Tuning a minibinder against a DUF2141 protein

An isoleucine projects from a loop of the target, a DUF2141 domain-containing protein from Novosphingobium sp. PC22D, and meets three helices of an 81-residue minibinder.

Target: MNKYLAAPAAAIVALGLATSAPAAAQYRQEIRNDMSKCTRGSSSAVMVTVDGIKNSIGPVRVQAYNATSGEWLKKGKWLKRIEVPAKAGTMTFCLPVPGPGNYAIAVRHDANDNGDTDITIDGGGMSNNPSITIFNLGKPSYTKTAFPVGDGVKSIRIQMKYM

Starting binder: SALRRFIQRIIDFLADVADNSSDAQLRALARRHRRAFRQLLAAAGDDDDDDDDLRTAFRRFTSSPAFKNFLKRLSFHYMSQ

Here is the predicted structure of the unmutated complex.
Amino acid sequence: MNKYLAAPAAAIVALGLATSAPAAAQYRQEIRNDMSKCTRGSSSAVMVTVDGIKNSIGPVRVQAYNATSGEWLKKGKWLKRIEVPAKAGTMTFCLPVPGPGNYAIAVRHDANDNGDTDITIDGGGMSNNPSITIFNLGKPSYTKTAFPVGDGVKSIRIQMKYM
Amino acid sequence: SALRRFIQRIIDFLADVADNSSDAQLRALARRHRRAFRQLLAAAGDDDDDDDDLRTAFRRFTSSPAFKNFLKRLSFHYMSQ
Repeated sequence: MNKYLAAPAAAIVALGLATSAPAAAQYRQEIRNDMSKCTRGSSSAVMVTVDGIKNSIGPVRVQAYNATSGEWLKKGKWLKRIEVPAKAGTMTFCLPVPGPGNYAIAVRHDANDNGDTDITIDGGGMSNNPSITIFNLGKPSYTKTAFPVGDGVKSIRIQMKYM
Repeated sequence: SALRRFIQRIIDFLADVADNSSDAQLRALARRHRRAFRQLLAAAGDDDDDDDDLRTAFRRFTSSPAFKNFLKRLSFHYMSQ
């Protein structure tokens, strides 16, 4: 009575699906500038040409927003963010957007002067190149920065302004 | 007057920046410019005949390179969020 038989160890095949971090990083839209999304036949996107970038020091950041009072220039309320090394002169960016609608763009250049101690040269720009005045307290209304995007690529130009 | 009320709103806005901004340099500039706008109102007094002088001083101050640079710094701060 009562057998002691060790059952053969059943091999448990645990197929863990681990996605590689490098592959996931390729699809984040917060940093990368993927110009292949702004070609003929592309879905709704904004192709932003930024003129007047002063130097190639530090990053340029480009952010797309829904053109609404609750989202325009509100902390963390951007839809898409690109952040890449600056190149003096003109740069072009591609910001895919969820679909047809009204959008607004903000651009920031946060440059440190290379070879000098911690000097930051700030630059910025907005869609439609609105004036910065005391009457808007440095923050133009979304109605001044808004532009429509249809089913394809909308091209706009932004002029950088510096301190 | 409408101008005096507008300047008071600027003073109140700068008080909020001075108390609440995460940028220490921006807070210091907000305090400086708030003080300058308070001095503009104080120099104008309560006499309605002084609004032309107040308007001239306001335009001169807000057109200065220093103040325009402050507005740019404010604007770029909003873009960094």

That residue is target Ile134, and the site extends from its loop onto a glycine-rich strand. Nothing here is measured: all structures and outcomes are computed predictions. Each mutant makes replacements in the template, the best binder so far.

1. Q: Binder Phe13 touches target Leu137, while binder Phe76 lies against target Arg108, Asp122 to Gly124, and Met163. What does p.Phe13Leu/p.Phe76Lys do? A: It is predicted to weaken binding greatly, and no reliable complex emerges. Lysine may be repelled by target Arg108, though losing the Phe13 ring could also matter.

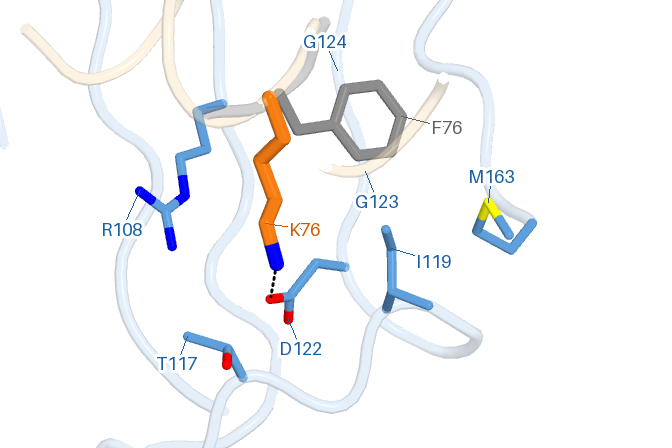
The p.Phe76Lys site, with the old side chain gray, the new one orange, and target residues including Arg108 and Asp122 blue. Throughout, dashed lines are the polar contacts of just the one model drawn; the text counts only contacts that most of the models share.

2. Q: Binder Tyr78 rests against target Leu73 and Lys139. What if it changes alongside strand-facing Phe76, in p.Phe76Leu/p.Tyr78Val? A: Much weaker binding is predicted. Leu76 loses packing against target Arg108 and Gly124, and Val78 hardly reaches target Leu73. Valine, short and poorly suited to helices, may be part of the problem.

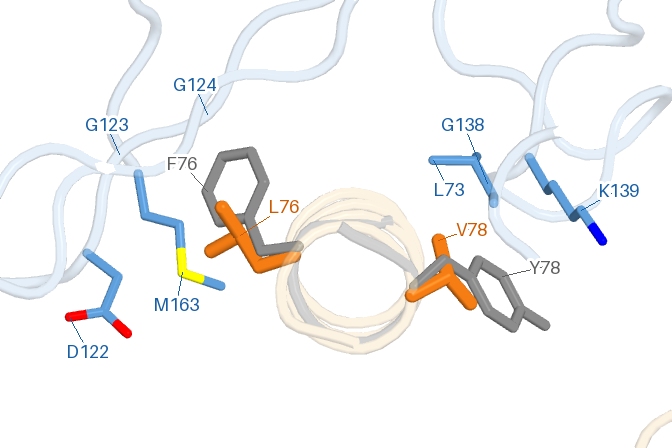
The p.Phe76Leu/p.Tyr78Val sites with target Leu73, Asp122 and Lys139.

3. Q: Binder Asn69 grazes target Met163, and binder Arg73 leans on it. How does p.Asn69Ile/p.Arg73Glu fare? A: The pair is predicted to weaken binding. Ile69 stays marginal, Glu73 moves to target Ile119, and binder Phe76 loses its backbone hydrogen bond to target Arg108. The charge reversal may disturb how this helix sits.

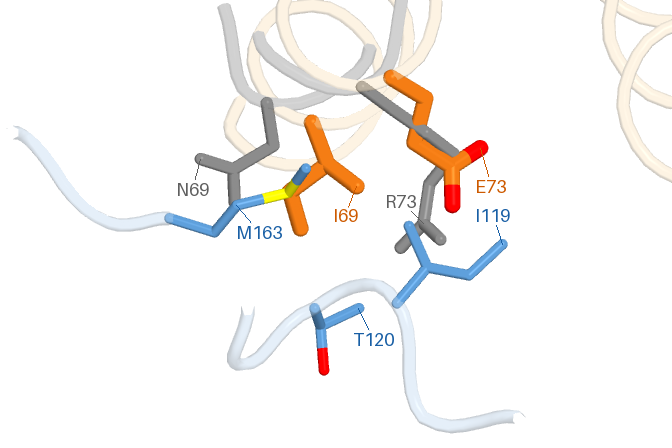
The p.Asn69Ile/p.Arg73Glu sites with target Ile119 and Met163.

4. Q: Binder Met79 covers target Ala106 and Gly124 to Met126, and binder Gln81 touches target Lys75. What follows from p.Met79His/p.Gln81Phe? A: Predicted binding weakens sharply, despite new hydrogen bonds from His79 to the target's Val107 backbone and from the Phe81 backbone to target Trp78. The largely nonpolar strand patch may prefer flexible methionine to a polar ring.

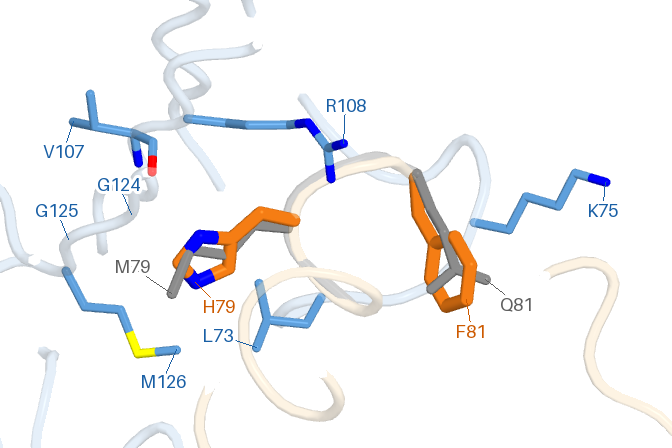
The p.Met79His/p.Gln81Phe sites with target Lys75, Val107 and Met126.

5. Q: Binder Lys68 has no lasting target contact, while Lys72 touches target Met163 and hydrogen-bonds to the target's Tyr162 backbone. What about p.Lys68Gln/p.Lys72Phe? A: This mutant is predicted to strengthen binding and becomes the template. Phe72 trades the hydrogen bond for packing between target Ile132 and Met163, and Gln68 brushes Ile132. Hydrophobic bridging or reduced positive charge could explain the gain.

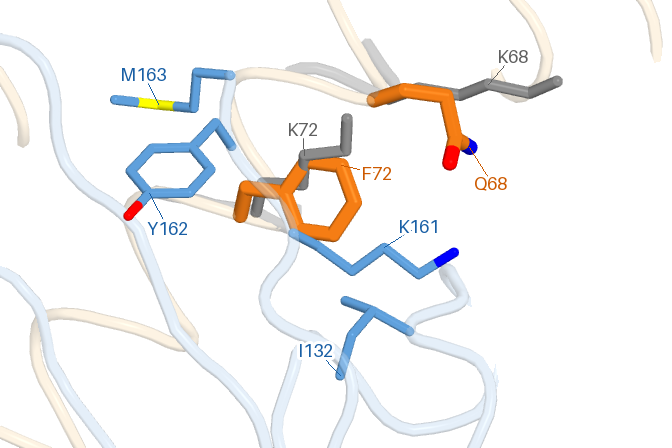
The p.Lys68Gln/p.Lys72Phe sites with target Ile132, Tyr162 and Met163.

6. Q: Binder Asn69 now sits against target Met163, and binder Leu71 against target Thr133, Ile134 and Leu137. What comes of p.Asn69Leu/p.Leu71Phe? A: Binding is predicted to weaken. Leu69 leaves the target, while Phe71 additionally reaches target Ile132 and Gly138. Binder Ser75, Phe76 and Tyr78 each lose some packing, suggesting that the larger ring displaces its helix.

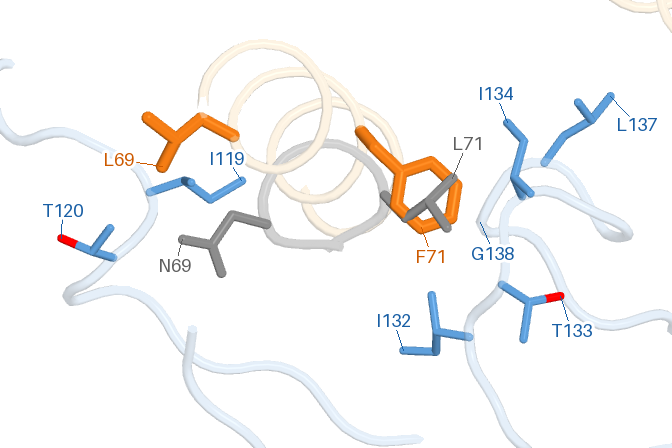
The p.Asn69Leu/p.Leu71Phe sites with target Ile132, Ile134 and Leu137.

7. Q: Binder Gln25 lies outside the interface, and binder Thr62 meets target Ile134. What does p.Gln25Leu/p.Thr62Ala do? A: It is predicted to strengthen binding, and both replacements join the template. Ala62 still meets Ile134 and Leu25 finds no partner, so contacts offer no explanation. Both new residues favor helices, which might steady the fold.

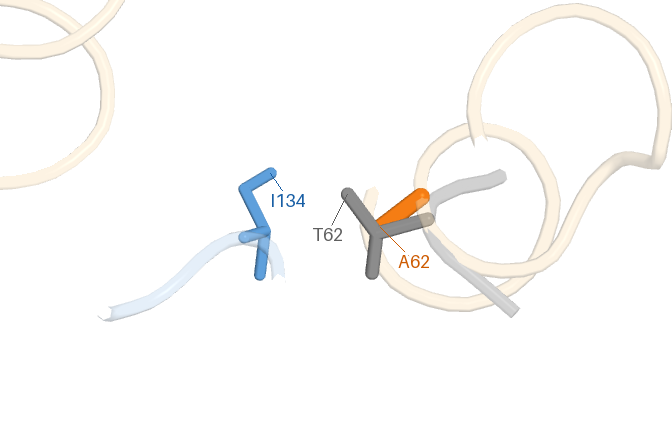
The p.Thr62Ala site with target Ile134.

8. Q: Binder Arg4 does not engage the target, whereas Asn69 adjoins target Met163. How does p.Arg4Lys/p.Asn69Asp compare? A: Predicted binding is essentially unchanged, so the template stays. Lys4 remains unengaged and Asp69 only skims Met163, suggesting that this contact contributes little.

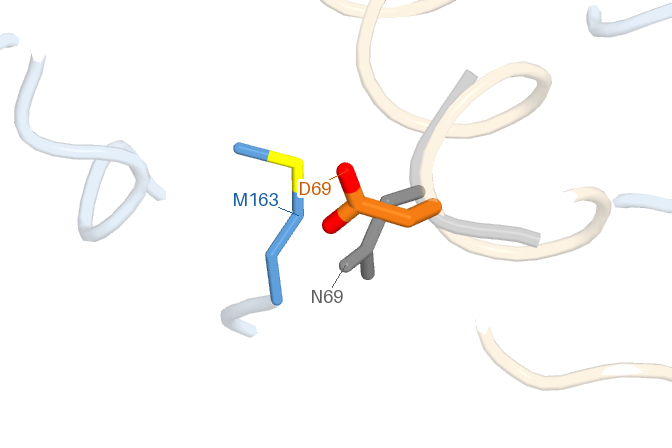
The p.Asn69Asp site with target Met163.

9. Q: Binder Phe37 touches target Ile134, and binder Tyr78 spans target Leu73, Gly138 and Lys139. What happens with p.Phe37Leu/p.Tyr78Leu? A: Little change in binding is predicted, and neither replacement is kept. Leu37 loses contact, but Leu78 still reaches target Leu73 and Lys139. A sufficiently long aliphatic side chain apparently serves here.

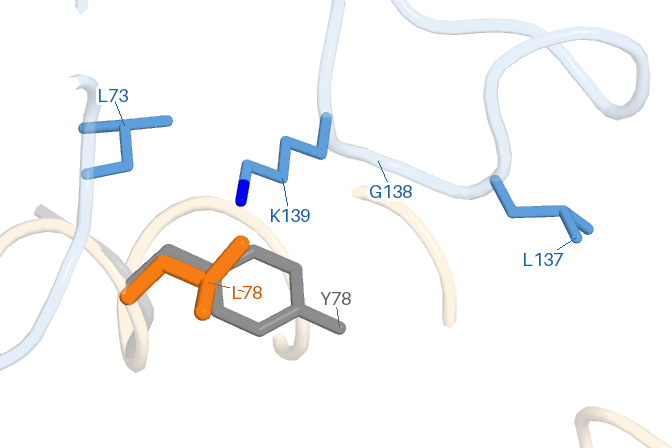
The p.Tyr78Leu site with target Leu73 and Lys139.

10. Q: Binder Phe72 bridges target Ile132 and Met163, while binder Ser75 touches Ile132 and hydrogen-bonds to the target's Gly138 backbone. What about p.Phe72Lys/p.Ser75Ala? A: Predicted binding holds level, and the template stands. Lys72 regains its bond to target Tyr162, and Ala75 keeps serine's packing without its bond. Either the effects offset each other or neither matters much.

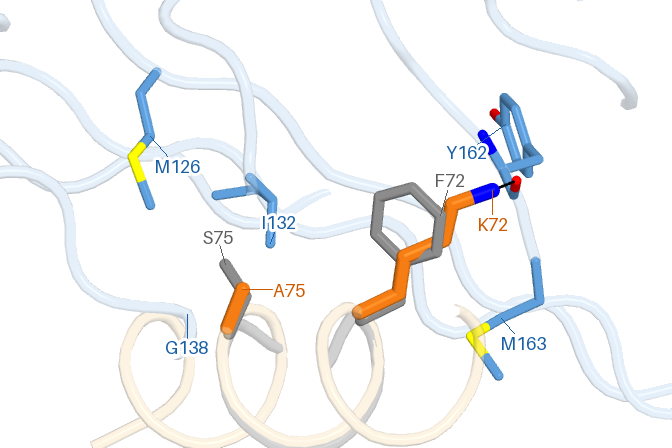
The p.Phe72Lys/p.Ser75Ala sites with target Ile132, Gly138 and Tyr162.

11. Q: Binder Phe13 and Phe67 contact target Leu137 and Ile134, respectively. What does adding hydroxyls through p.Phe13Tyr/p.Phe67Tyr do? A: It is predicted to weaken binding severely. Both rings keep their partners, so the cost may come from burying polar groups in a greasy cluster.

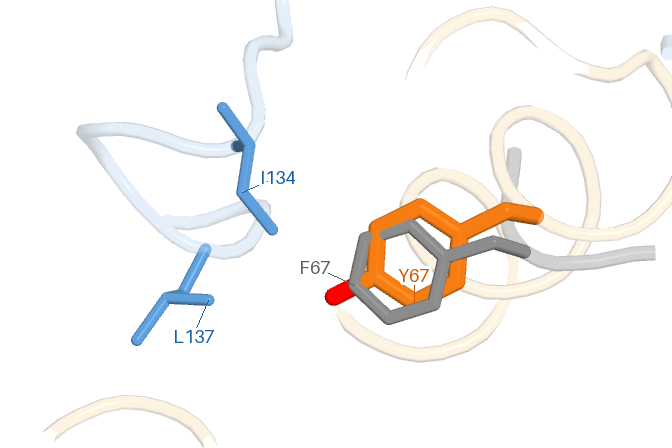
The p.Phe67Tyr site with target Ile134 and Leu137.

12. Q: Binder Leu71 nestles against the target's Ile134 loop, and binder Gln81 against target Lys75. How does p.Leu71Ile/p.Gln81Ile fare? A: A large loss of binding is predicted. Yet Ile71 adds target Ile132, and Ile81 gains a backbone hydrogen bond with target Gly76. These contacts leave the loss unexplained, though branching near the backbone might strain the helix at 71.

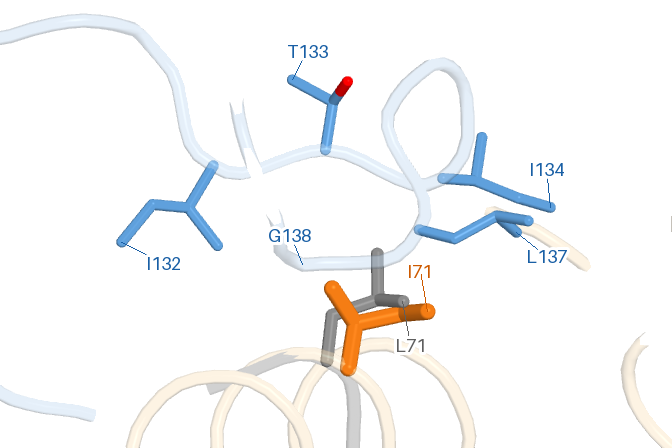
The p.Leu71Ile site with target Ile132, Ile134 and Leu137.

13. Q: Binder Ile10 touches target Ile134, while binder Met79 lies on the strands, its backbone hydrogen-bonded to target Gln63. What follows from p.Ile10Tyr/p.Met79Tyr? A: Modelled binding weakens greatly. The binder shifts, Tyr10 adds target Leu137, and Tyr79 abandons the strands for target Leu73 and Leu137 to Lys139. One or both rings are probably too bulky for the original fit.

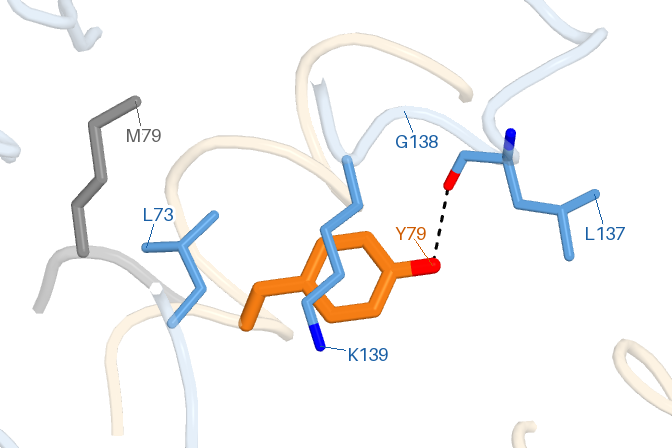
The p.Met79Tyr site with target Leu73, Leu137 and Lys139, the old binder overlaid on the new pose.

14. Q: Binder Phe76 covers the strand around target Gly123, and binder Tyr78 reaches target Leu73, Gly138 and Lys139. What does p.Phe76Thr/p.Tyr78Leu do? A: Binding is predicted to stay about the same, and the template is retained. Thr76 touches only target Asp122, while Leu78 keeps Leu73 and Lys139. Binder Phe72 moves onto target Gly123, Lys161 and Tyr162, perhaps covering for the missing ring, an option mutants 1 and 2 lack.

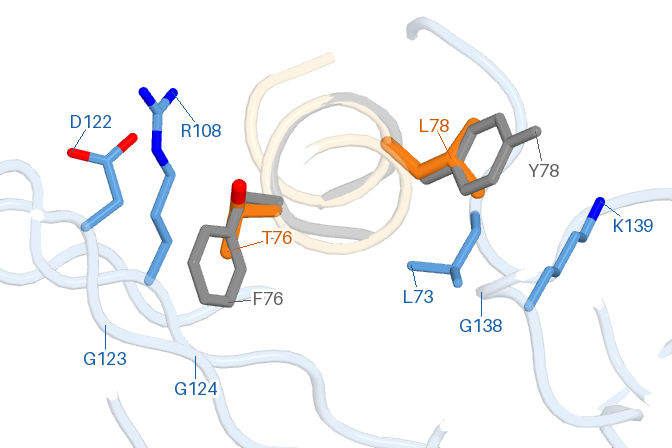
The p.Phe76Thr/p.Tyr78Leu sites with target Leu73, Asp122 and Gly123.

15. Q: Binder Ile10 and Leu71 both press on target Ile134. What comes of p.Ile10Pro/p.Leu71His? A: Predicted binding is far weaker, with no dependable placement of the binder. Proline may break the first helix, and histidine may be too polar for this loop.

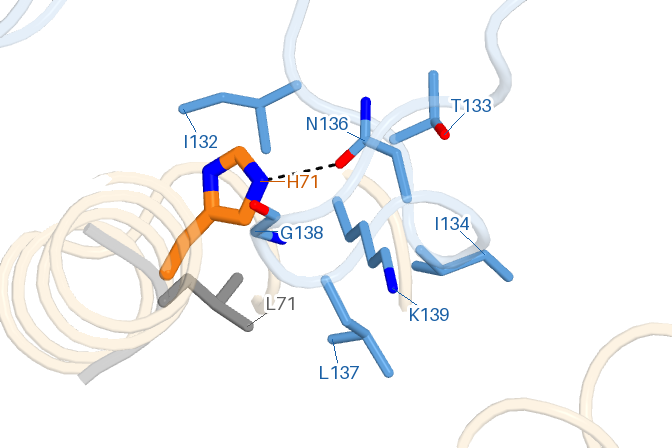
The p.Leu71His site with target Thr133, Ile134 and Leu137.

16. Q: Binder Phe58 meets target Ile134, and binder Leu74 just grazes target Leu137. What about p.Phe58Trp/p.Leu74Tyr? A: The pair is predicted to weaken binding greatly. Trp58 keeps Ile134 and Tyr74 reaches target Lys139, but binder Arg73 and Phe76 lose target Met163. Extra bulk may push the last helix out of place.

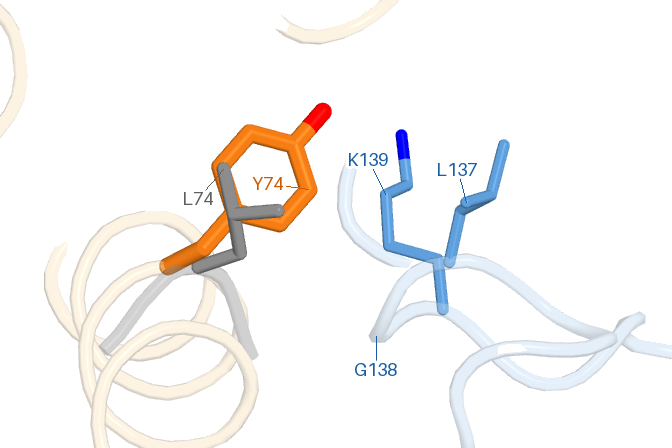
The p.Leu74Tyr site with target Leu137, Gly138 and Lys139.

The best design is mutant 7, which carries p.Gln25Leu/p.Thr62Ala/p.Lys68Gln/p.Lys72Phe and is predicted to bind much more strongly than the starting binder.

Final binder: SALRRFIQRIIDFLADVADNSSDALLRALARRHRRAFRQLLAAAGDDDDDDDDLRTAFRRFASSPAFQNFLFRLSFHYMSQ

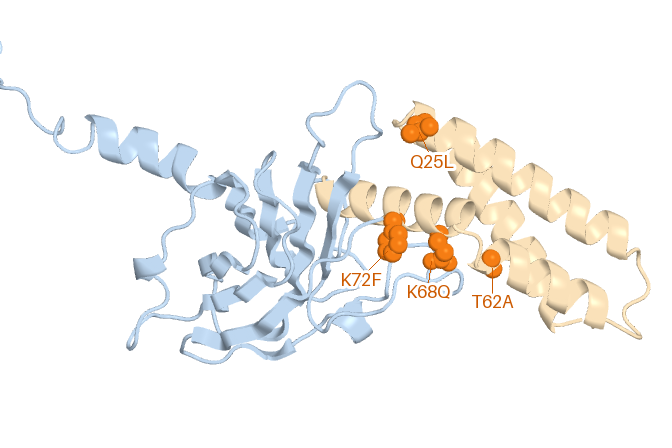
The final complex, with the target pale blue, the binder pale orange, and side chains changed from the start as orange spheres.

The predictions favor a snug hydrophobic cradle for target Ile134 and Leu137, built from binder Ile10, Phe13, Phe58, Phe67 and Leu71, with small Ala62 alongside. Along the binder's last helix, they favor flexible methionine at 79, tyrosine or leucine at 78, and phenylalanine over target Gly123, supplied by position 76 or perhaps 72. A small residue at 75 fits beside target Gly138.

Because replacements come in pairs, individual preferences remain inferences. Still, the predictions argue against polar or bulkier groups in the cradle, proline or new branching near the backbone in its helices, glutamate at 73, and polar rings at 79. Added hydrogen bonds alone do not ensure stronger predicted binding.